Scientist: The target is 30S ribosomal protein S23: MRRKHHDLRLWQESMILVREIYEATEKFPRDEVYSLTNQMRRAAISVPSNIAEGAGRMGPKEFLQFLSIARGSLSELDTQIILAKDLGYLNDTRNIQNRIERIFSLFGGLMNSLKGKVAN

The starting nanobody, numbered sequentially along its chain, is: ELQLVESGGGLVQAGGSLTVSCAASGDISSAFSLGWSRQAPGKERELVAEIFFFGSINYADTVKGRFTISRDNAKNTLYLQMNSLKPEDTAMYYCAATRFSEEGWLEDHWGQGTQVTVSG

Co-folded model of the target and the binder:
């Protein structure tokens, strides 16, 4: 029962994003290990982690709260991707940016439909 | 398409008990939520009880301690056990299943209702 988040497309896509971010940041300068590399990996991990935590809570209000936190982490990561490209650490970000855009769309659809279920 | 068929409604005296059932034409074990709502003449439909895929259960204040929602996934059936019935419980009782769409948002499916009338 508490494992139902494995069936969510939102969670599945966010798990793939984590792998892609680890791969993308592998070549970053060693100076960034405790800075941009770490921050990007933490933001990426936070997305599926908060989706899972919300799905393990007691109702739709808490689920919506954790989805909001997860979406915030995705926004942080989106900015960090742009920064990494501007710094020359990433060249071709199309695949990652397309996945981020897809995940934002999934957040929007699920969160909008969930708001109709948030009763007092 | 998922079909929900309520049964078990009827006439019962105040203080009595009644169980209503909802048979589903398809798998409801993965539903976001399963629930009962009711509508009395001249009133808006109100939530009575809901089981979320989180495992949590929500009851309307007016039925807490008197009504119990449960499900039998093997039979694809949702139940509402109603005890200590009052004339105010007289209403059409509707079964609902909320499922994730292919796109990831929530979609509601409703039954046609079963009438519960509490006399006296």
């Amino acid at each position: 029962m508490r494992r139902k988040h494995h069936d969510l497309r939102l969670w599945q896509e966010s798990m793939i994003l984590v792998r892609e971010i680890y791969e993308a940041t592998e070549k970053f300068p060693r100076d960034e290990v405790y800075s941009l590399t770490n921050q990007m990996r933490r933001a990426a991990i936070s997305v599926p982690s908060n989706i899972a935590e919300g799905a393990g809570r007691m109702g739709p209000k808490e689920f919506l709260q954790f989805l909001s936190i997860a979406r915030g982490s995705l926004s942080e990561l989106d900015t960090q991707i742009i920064l990494a490209k501007d710094l020359g650490y990433l060249n071709d970000t199309r695949n990652i940016q397309n996945r981020i855009e897809r995940i934002f769309s999934l957040f929007g659809g699920l969160m909008n439909s969930l708001k109709g279920k948030v009763a007092n | 398409e998922l079909q929900l068929v309520e049964s078990g409604g009827g006439l019962v005296q105040a203080g009595g008990s009644l169980t209503v059932s909802c048979a589903a034409s398809g798998d409801i074990s993965s539903a976001f939520s399963l629930g009962w709502s009711r509508q009395a003449p001249g009133k808006e439909r109100e939530l009575v009880a809901e089981i979320f895929f989180f495992g949590s259960i929500n009851y309307a204040d007016t039925v807490k301690g008197r009504f119990t929602i449960s499900r039998d996934n093997a039979k694809n059936t949702l139940y509402l056990q109603m005890n200590s019935l009052k004339p105010e419980d007289t209403a059409m009782y509707y079964c609902a299943a909320t499922r994730f769409s292919e796109e990831g948002w929530l979609e509601d499916h409703w039954g046609q209702g079963t009438q519960v009338t509490v006399s006296g």

All structures and binding effects here are computed predictions, not experimental measurements.

Is binding enhanced by changing the binder's Phe53 to His and Gly104 to Phe?

Colleague: No, it is predicted to diminish. Phe53 in CDR2 originally rests against the target's Lys4, while Gly104 in CDR3 grazes its Leu110. The mutant cannot be placed reliably, and neither substitution can be blamed alone.

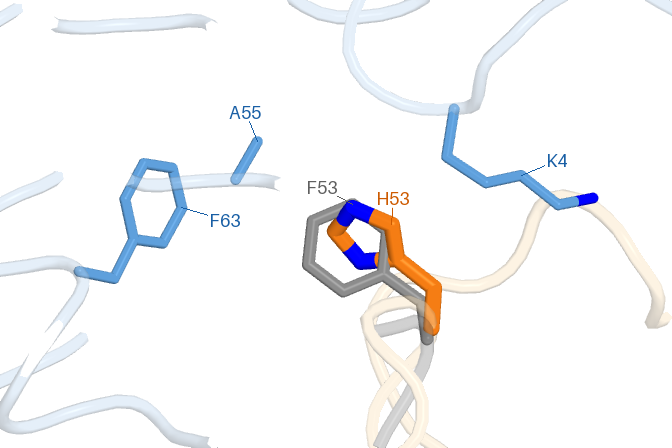
Phe53 to His is shown with the old side chain gray, the new one orange, and target Lys4, Ala55 and Phe63 blue. Throughout, dashed lines are the polar contacts of just the one model drawn; the description keeps to bonds found in a majority of the models.

Scientist: Does Phe54 to Leu raise, lower or preserve binding?

Colleague: It lowers predicted binding. This CDR2 ring lies against target Ala55, Pro60, Phe63 and the loop from Arg57 to Gly59. No dependable pose emerges with leucine, which is also hydrophobic but may lack the broad, flat face this surface needs.

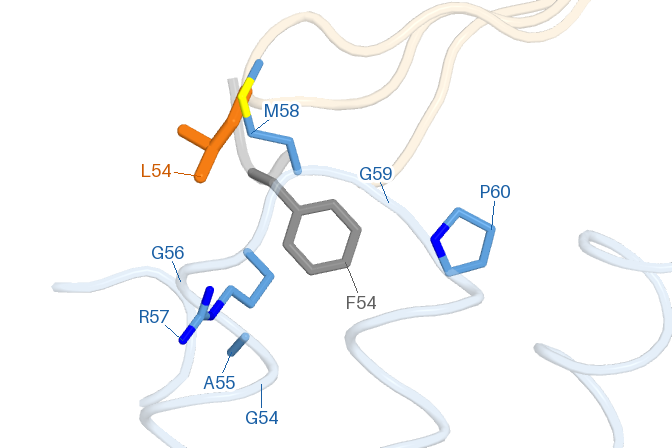
Phe54 to Leu is shown beside target residues Gly54 through Pro60.

Scientist: Does Phe100 to Tyr with Glu103 to Trp disrupt the association?

Colleague: Yes, the modelled association suffers. In CDR3, Phe100 contacts target Leu8 and Leu110, and Glu103 just brushes target Leu106. A hydroxyl among leucines could be costly, as could tryptophan's bulk, but the mutant's placement is too uncertain to say.

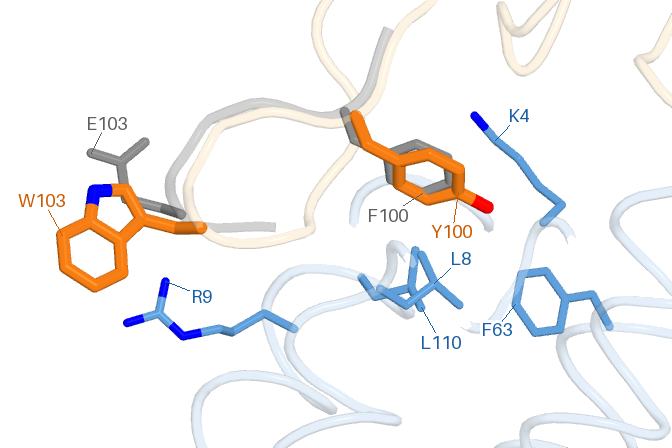
Phe100 to Tyr and Glu103 to Trp are shown near target Leu8, Arg9 and Leu110.

Scientist: Is Phe53 to Trp an improvement or a regression?

Colleague: A large predicted improvement, and it becomes the working design. Phenylalanine meets only target Lys4, whereas tryptophan also reaches Leu8, Ala55 and Phe63. Its larger ring system probably fills a hydrophobic space between them. Elsewhere, binder Phe52 gains contact with target Lys117, and binder Ser56 stops packing against target Met58.

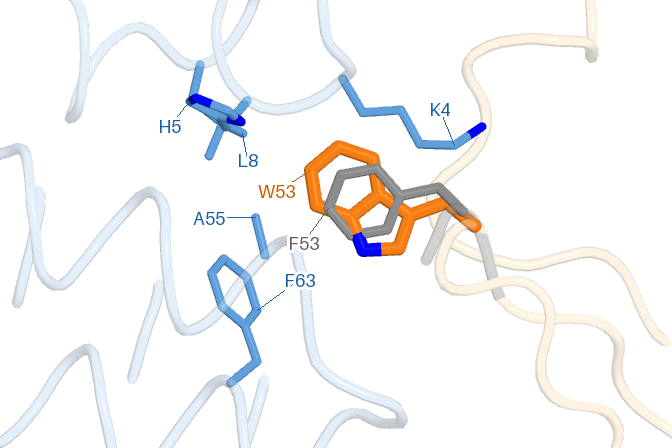
Phe53 to Trp is shown among target Lys4, Leu8, Ala55 and Phe63.

Scientist: If the working design acquires Ser33 to Lys and Phe52 to Tyr, which way does binding move?

Colleague: Sharply downward, the predictions say. Ser33 in CDR1 hydrogen-bonds to target Lys117, and Phe52 touches that lysine and target Pro60. The mutant has no trustworthy pose. Repulsion between the lysines is plausible, though tyrosine may contribute.

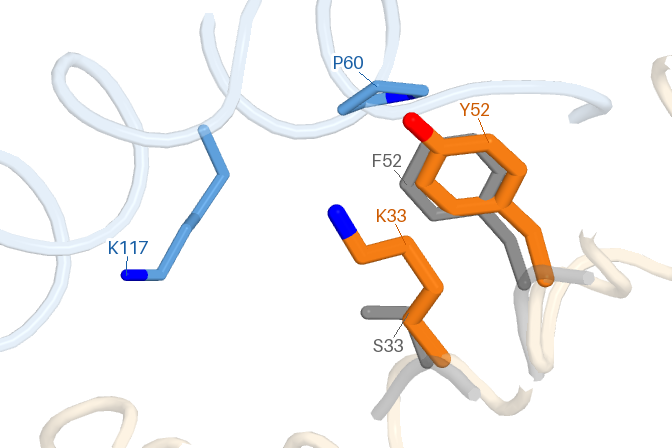
Ser33 to Lys and Phe52 to Tyr are shown with target Pro60 and Lys117.

Scientist: Would Ser30 to Asn make a stronger or weaker candidate?

Colleague: Neither; predicted binding is about equal, so Ser30 stays. Neither side chain makes lasting contact with the target from this CDR1 position, which probably explains the indifference.

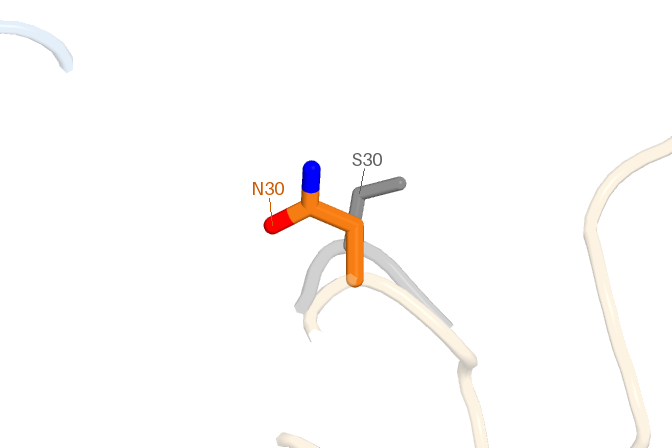
Ser30 to Asn is shown with no target residue close enough to draw.

Scientist: Is binding enhanced by Ser33 to Gln with Trp105 to Thr?

Colleague: No, it is expected to diminish. The longer glutamine only skims target Lys117, losing serine's hydrogen bond. That lysine also loses its salt bridge to binder Glu50 and its contact with binder Phe52, while binder Phe32 leaves target Phe63. In CDR3, threonine keeps tryptophan's contact with target Gly109, so position 33 is the likelier cause, though it isn't isolated.

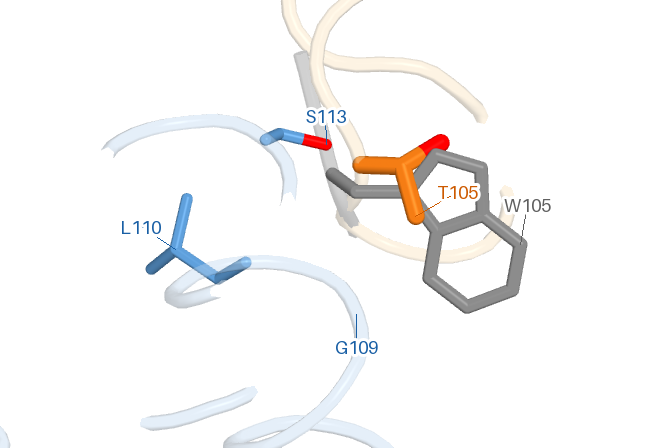
Trp105 to Thr is shown beside target Gly109, Leu110 and Ser113.

Scientist: Does Ser33 to Asn alone raise, lower or preserve binding?

Colleague: It greatly lowers predicted binding, leaving no reliable pose. Asparagine can form hydrogen bonds too, so serine's bond to target Lys117 may depend on its small size and particular geometry.

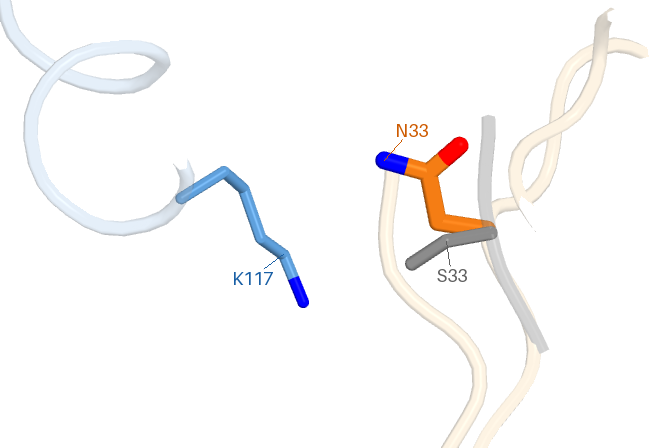
Ser33 to Asn is laid onto the earlier design's pose beside target Lys117.

Scientist: Does Ser56 to Ile with Trp105 to Gln disrupt the association?

Colleague: Yes, severely, in the prediction. Ser56 in CDR2 hydrogen-bonds to the backbone of target Met58, which isoleucine's side chain cannot do. Trp105 rests on target Gly109. With the new complex uncertain, their separate contributions are unclear.

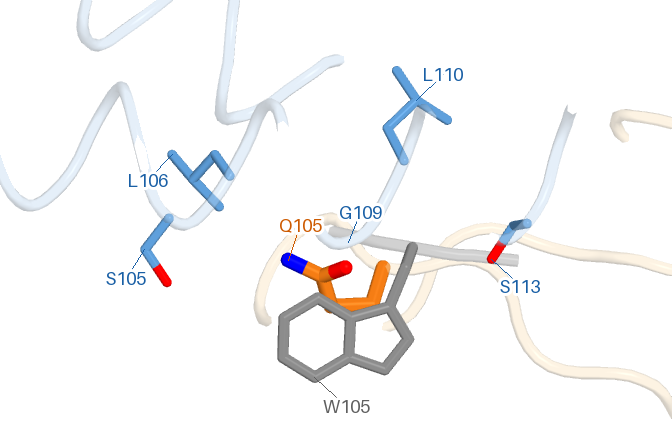
Trp105 to Gln is shown near target Gly109, Leu110 and Ser113.

Scientist: Is Phe52 to Ser with Trp105 to Ser an improvement or a regression?

Colleague: A predicted improvement, and both carry forward. Ser52 gives up the ring's contacts with target Pro60 and Lys117, while Ser105 still meets target Gly109. Binder Gly104 gains a backbone-to-backbone hydrogen bond with target Leu110, and binder Leu106 reaches Lys117. Smaller side chains may let CDR3 settle better, outweighing the loss of the Glu50 salt bridge and of contacts from binder Phe32 to target Phe63 and binder Phe54 to target Ala55.

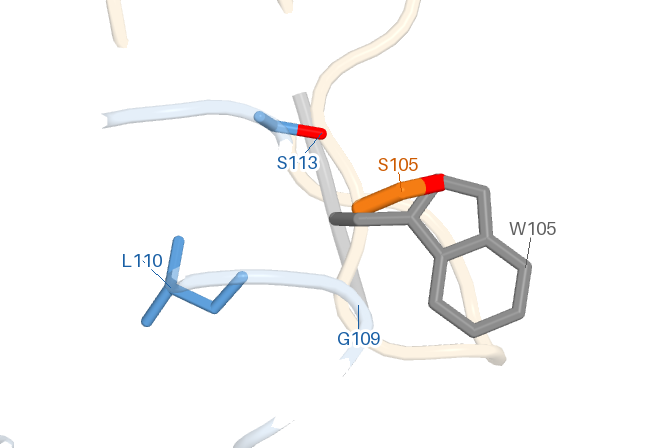
Trp105 to Ser is shown beside target Gly109, Leu110 and Ser113.

Scientist: If we add Ser30 to Gly and Ser101 to Gly, where does binding move?

Colleague: Upward, by prediction, and both join the working design. Ser30, which by now touches target Asp7, loses that contact as glycine, and position 101 in CDR3 has no stable partner before or after. The contacts don't explain this gain.

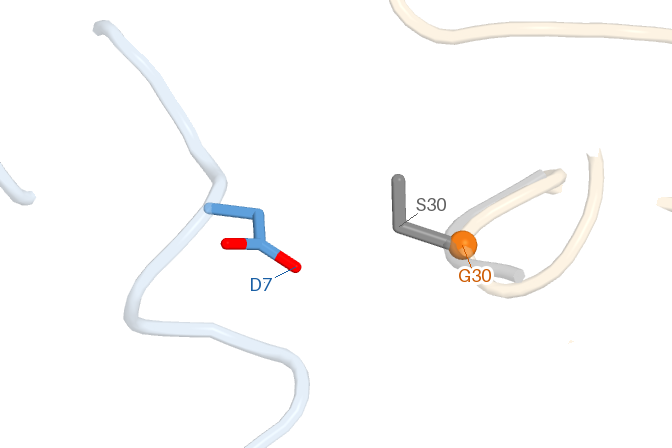
Ser30 to Gly is shown near target Asp7.

Scientist: Would changing Trp53 to Phe now make a stronger or weaker candidate?

Colleague: Weaker, as modelled. Phenylalanine keeps the backbone hydrogen bond to target Lys4 and still touches Lys4 and Ala55, but loses the target's Leu8 and Phe63. That supports the idea that tryptophan's reach matters.

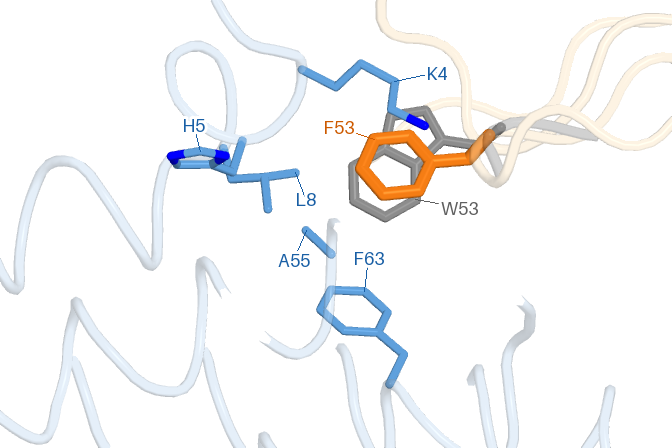
Trp53 to Phe is shown among target Lys4, Leu8, Ala55 and Phe63.

Scientist: Is binding enhanced by Phe54 to His with Gly104 to Gln?

Colleague: No, predicted binding is greatly diminished. Histidine hydrogen-bonds to the backbone of target Ala55 and Arg57 and keeps Met58, but loses Gly59, Pro60 and Phe63. Gln104 trades the backbone bond with target Leu110 for contacts with target Leu8, Arg9 and Leu106. The new interactions apparently cannot repay those lost, though either substitution could dominate.

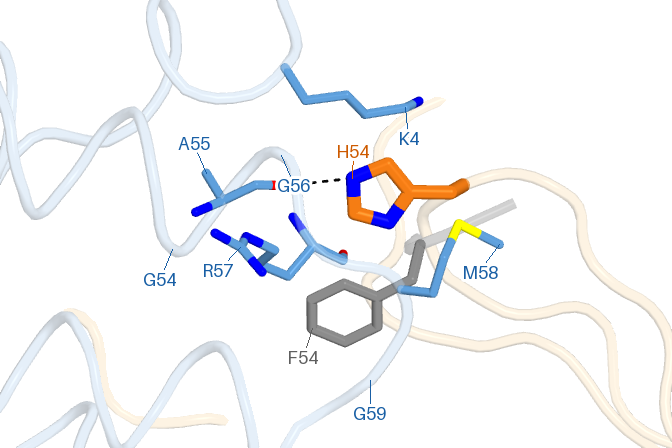
Phe54 to His is shown with target Ala55, Arg57, Met58 and Gly59.

Scientist: Does Thr98 to His raise, lower or preserve binding?

Colleague: It lowers computed binding steeply. Thr98 in CDR3 only lightly touches target Lys117 in the working design. A bulky ring might crowd that lysine or disturb the loop, but there is no dependable pose to confirm either.

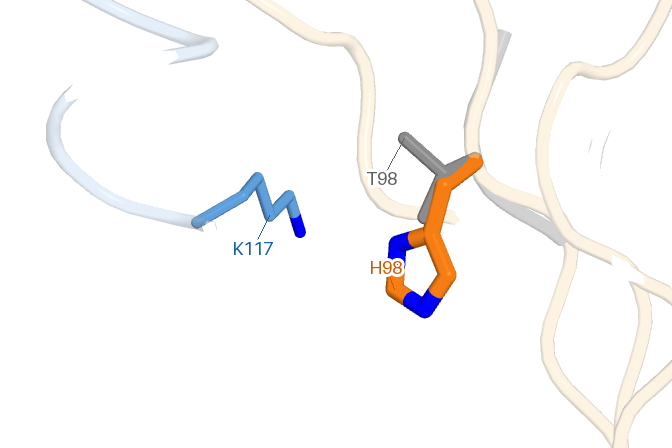
Thr98 to His is laid onto the earlier design's pose beside target Lys117.

Scientist: Does Trp53 to Phe with Gly104 to Asp disrupt the association?

Colleague: Yes, the predicted disruption is large. Position 53 again loses target Leu8 and Phe63. Asp104 touches target Leu8, Arg9 and Leu110 and hydrogen-bonds to the backbone of Arg9 and Leu10, yet forfeits glycine's backbone bond with Leu110. Since Phe53 alone costs less, aspartate appears to add harm, perhaps because that bond needs glycine's conformational freedom.

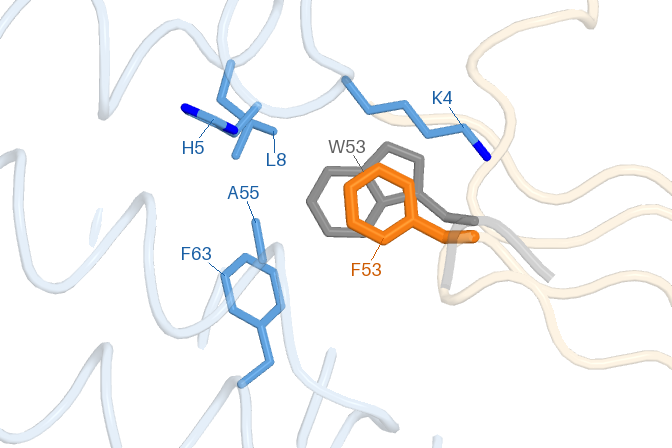
Trp53 to Phe is shown with target Lys4, Leu8, Ala55 and Phe63.

Scientist: Is Phe54 to Arg with Gly104 to Asn an improvement or a regression?

Colleague: A large predicted regression, with no reliable placement. A flexible, charged side chain replaces the ring lying against target Met58, Gly59, Pro60 and Phe63, and asparagine replaces the glycine bonded to target Leu110. Either could be responsible.

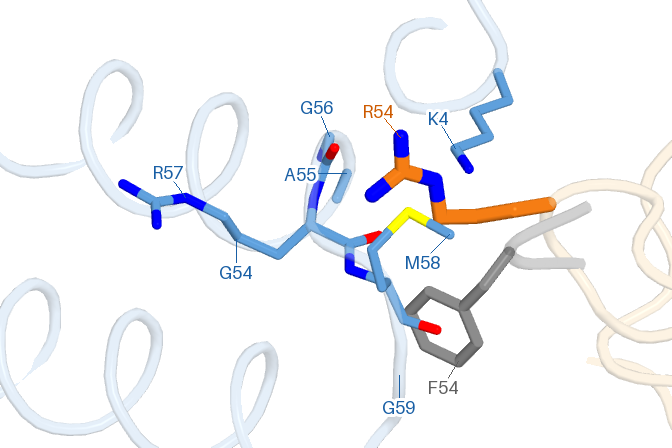
Phe54 to Arg is laid onto the earlier design's pose near target Ala55, Arg57, Met58 and Gly59.

Scientist: With Trp53 to Phe and Ser105 to Arg, which way would binding move?

Colleague: Downward, by prediction. Phe53 again misses target Leu8 and Phe63. Ser105 only brushes target Gly109, Leu110 and Ser113, whereas arginine settles against Gly109. The outcome resembles that of Phe53 alone, so arginine offers no evident rescue.

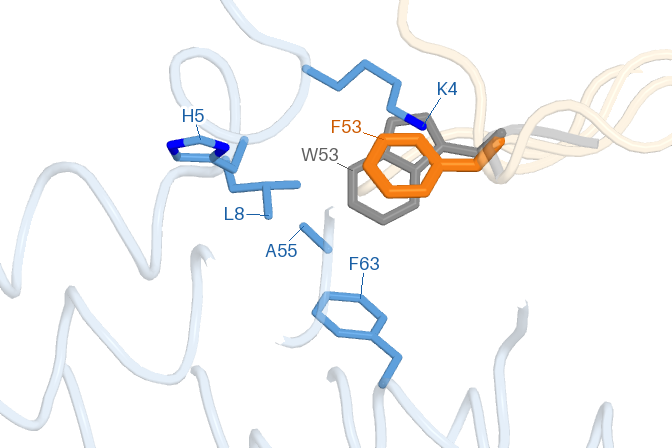
Trp53 to Phe is shown beside target Lys4, Leu8, Ala55 and Phe63.

Scientist: Which design comes out best overall?

Colleague: The one combining Ser30 to Gly, Phe52 to Ser, Phe53 to Trp, Ser101 to Gly and Trp105 to Ser. It has a confidently modelled interface and is predicted to bind far better than the start: ELQLVESGGGLVQAGGSLTVSCAASGDISGAFSLGWSRQAPGKERELVAEISWFGSINYADTVKGRFTISRDNAKNTLYLQMNSLKPEDTAMYYCAATRFGEEGSLEDHWGQGTQVTVSG

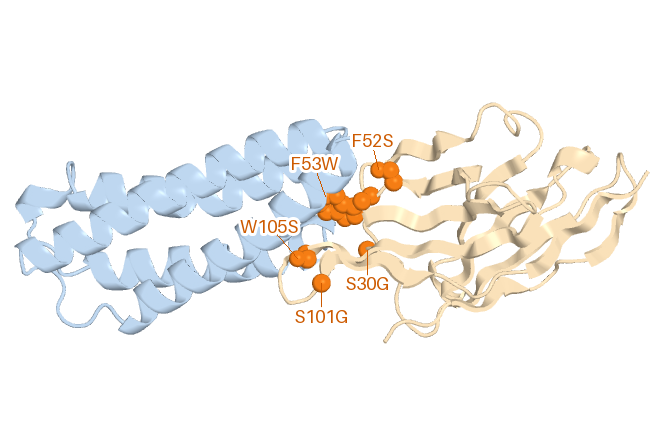
The whole complex is shown with the target pale blue, the binder pale orange, and side chains that differ from the start as orange spheres.

Scientist: What does this target want from a binder?

Colleague: The predictions favor an aromatic core: Trp53 reaching target Lys4, Leu8, Ala55 and Phe63, Phe54 covering the surface around target Pro60, and Phe100 against target Leu8 and Leu110. Around it, binder Phe32 meets target Leu114, Gly104 bonds to the backbone of target Leu110, and binder Leu106 lies along the same helix, with a backbone hydrogen bond to target Ser113. The binder's acidic Glu102 and Asp108 form salt bridges with target Arg9 and Lys117, respectively.

They also favor small binder residues: serine at 52 and 105 and glycine at 30 and 101, each supported only as a pair, along with the original Ser33 and Thr98. They disfavor shrinking Trp53, replacing Phe54, or enlarging positions 33 and 98. Every mutant with a side chain at 104 also fares worse, though each carries another substitution, so the predictions support keeping glycine there even when a larger residue offers new contacts.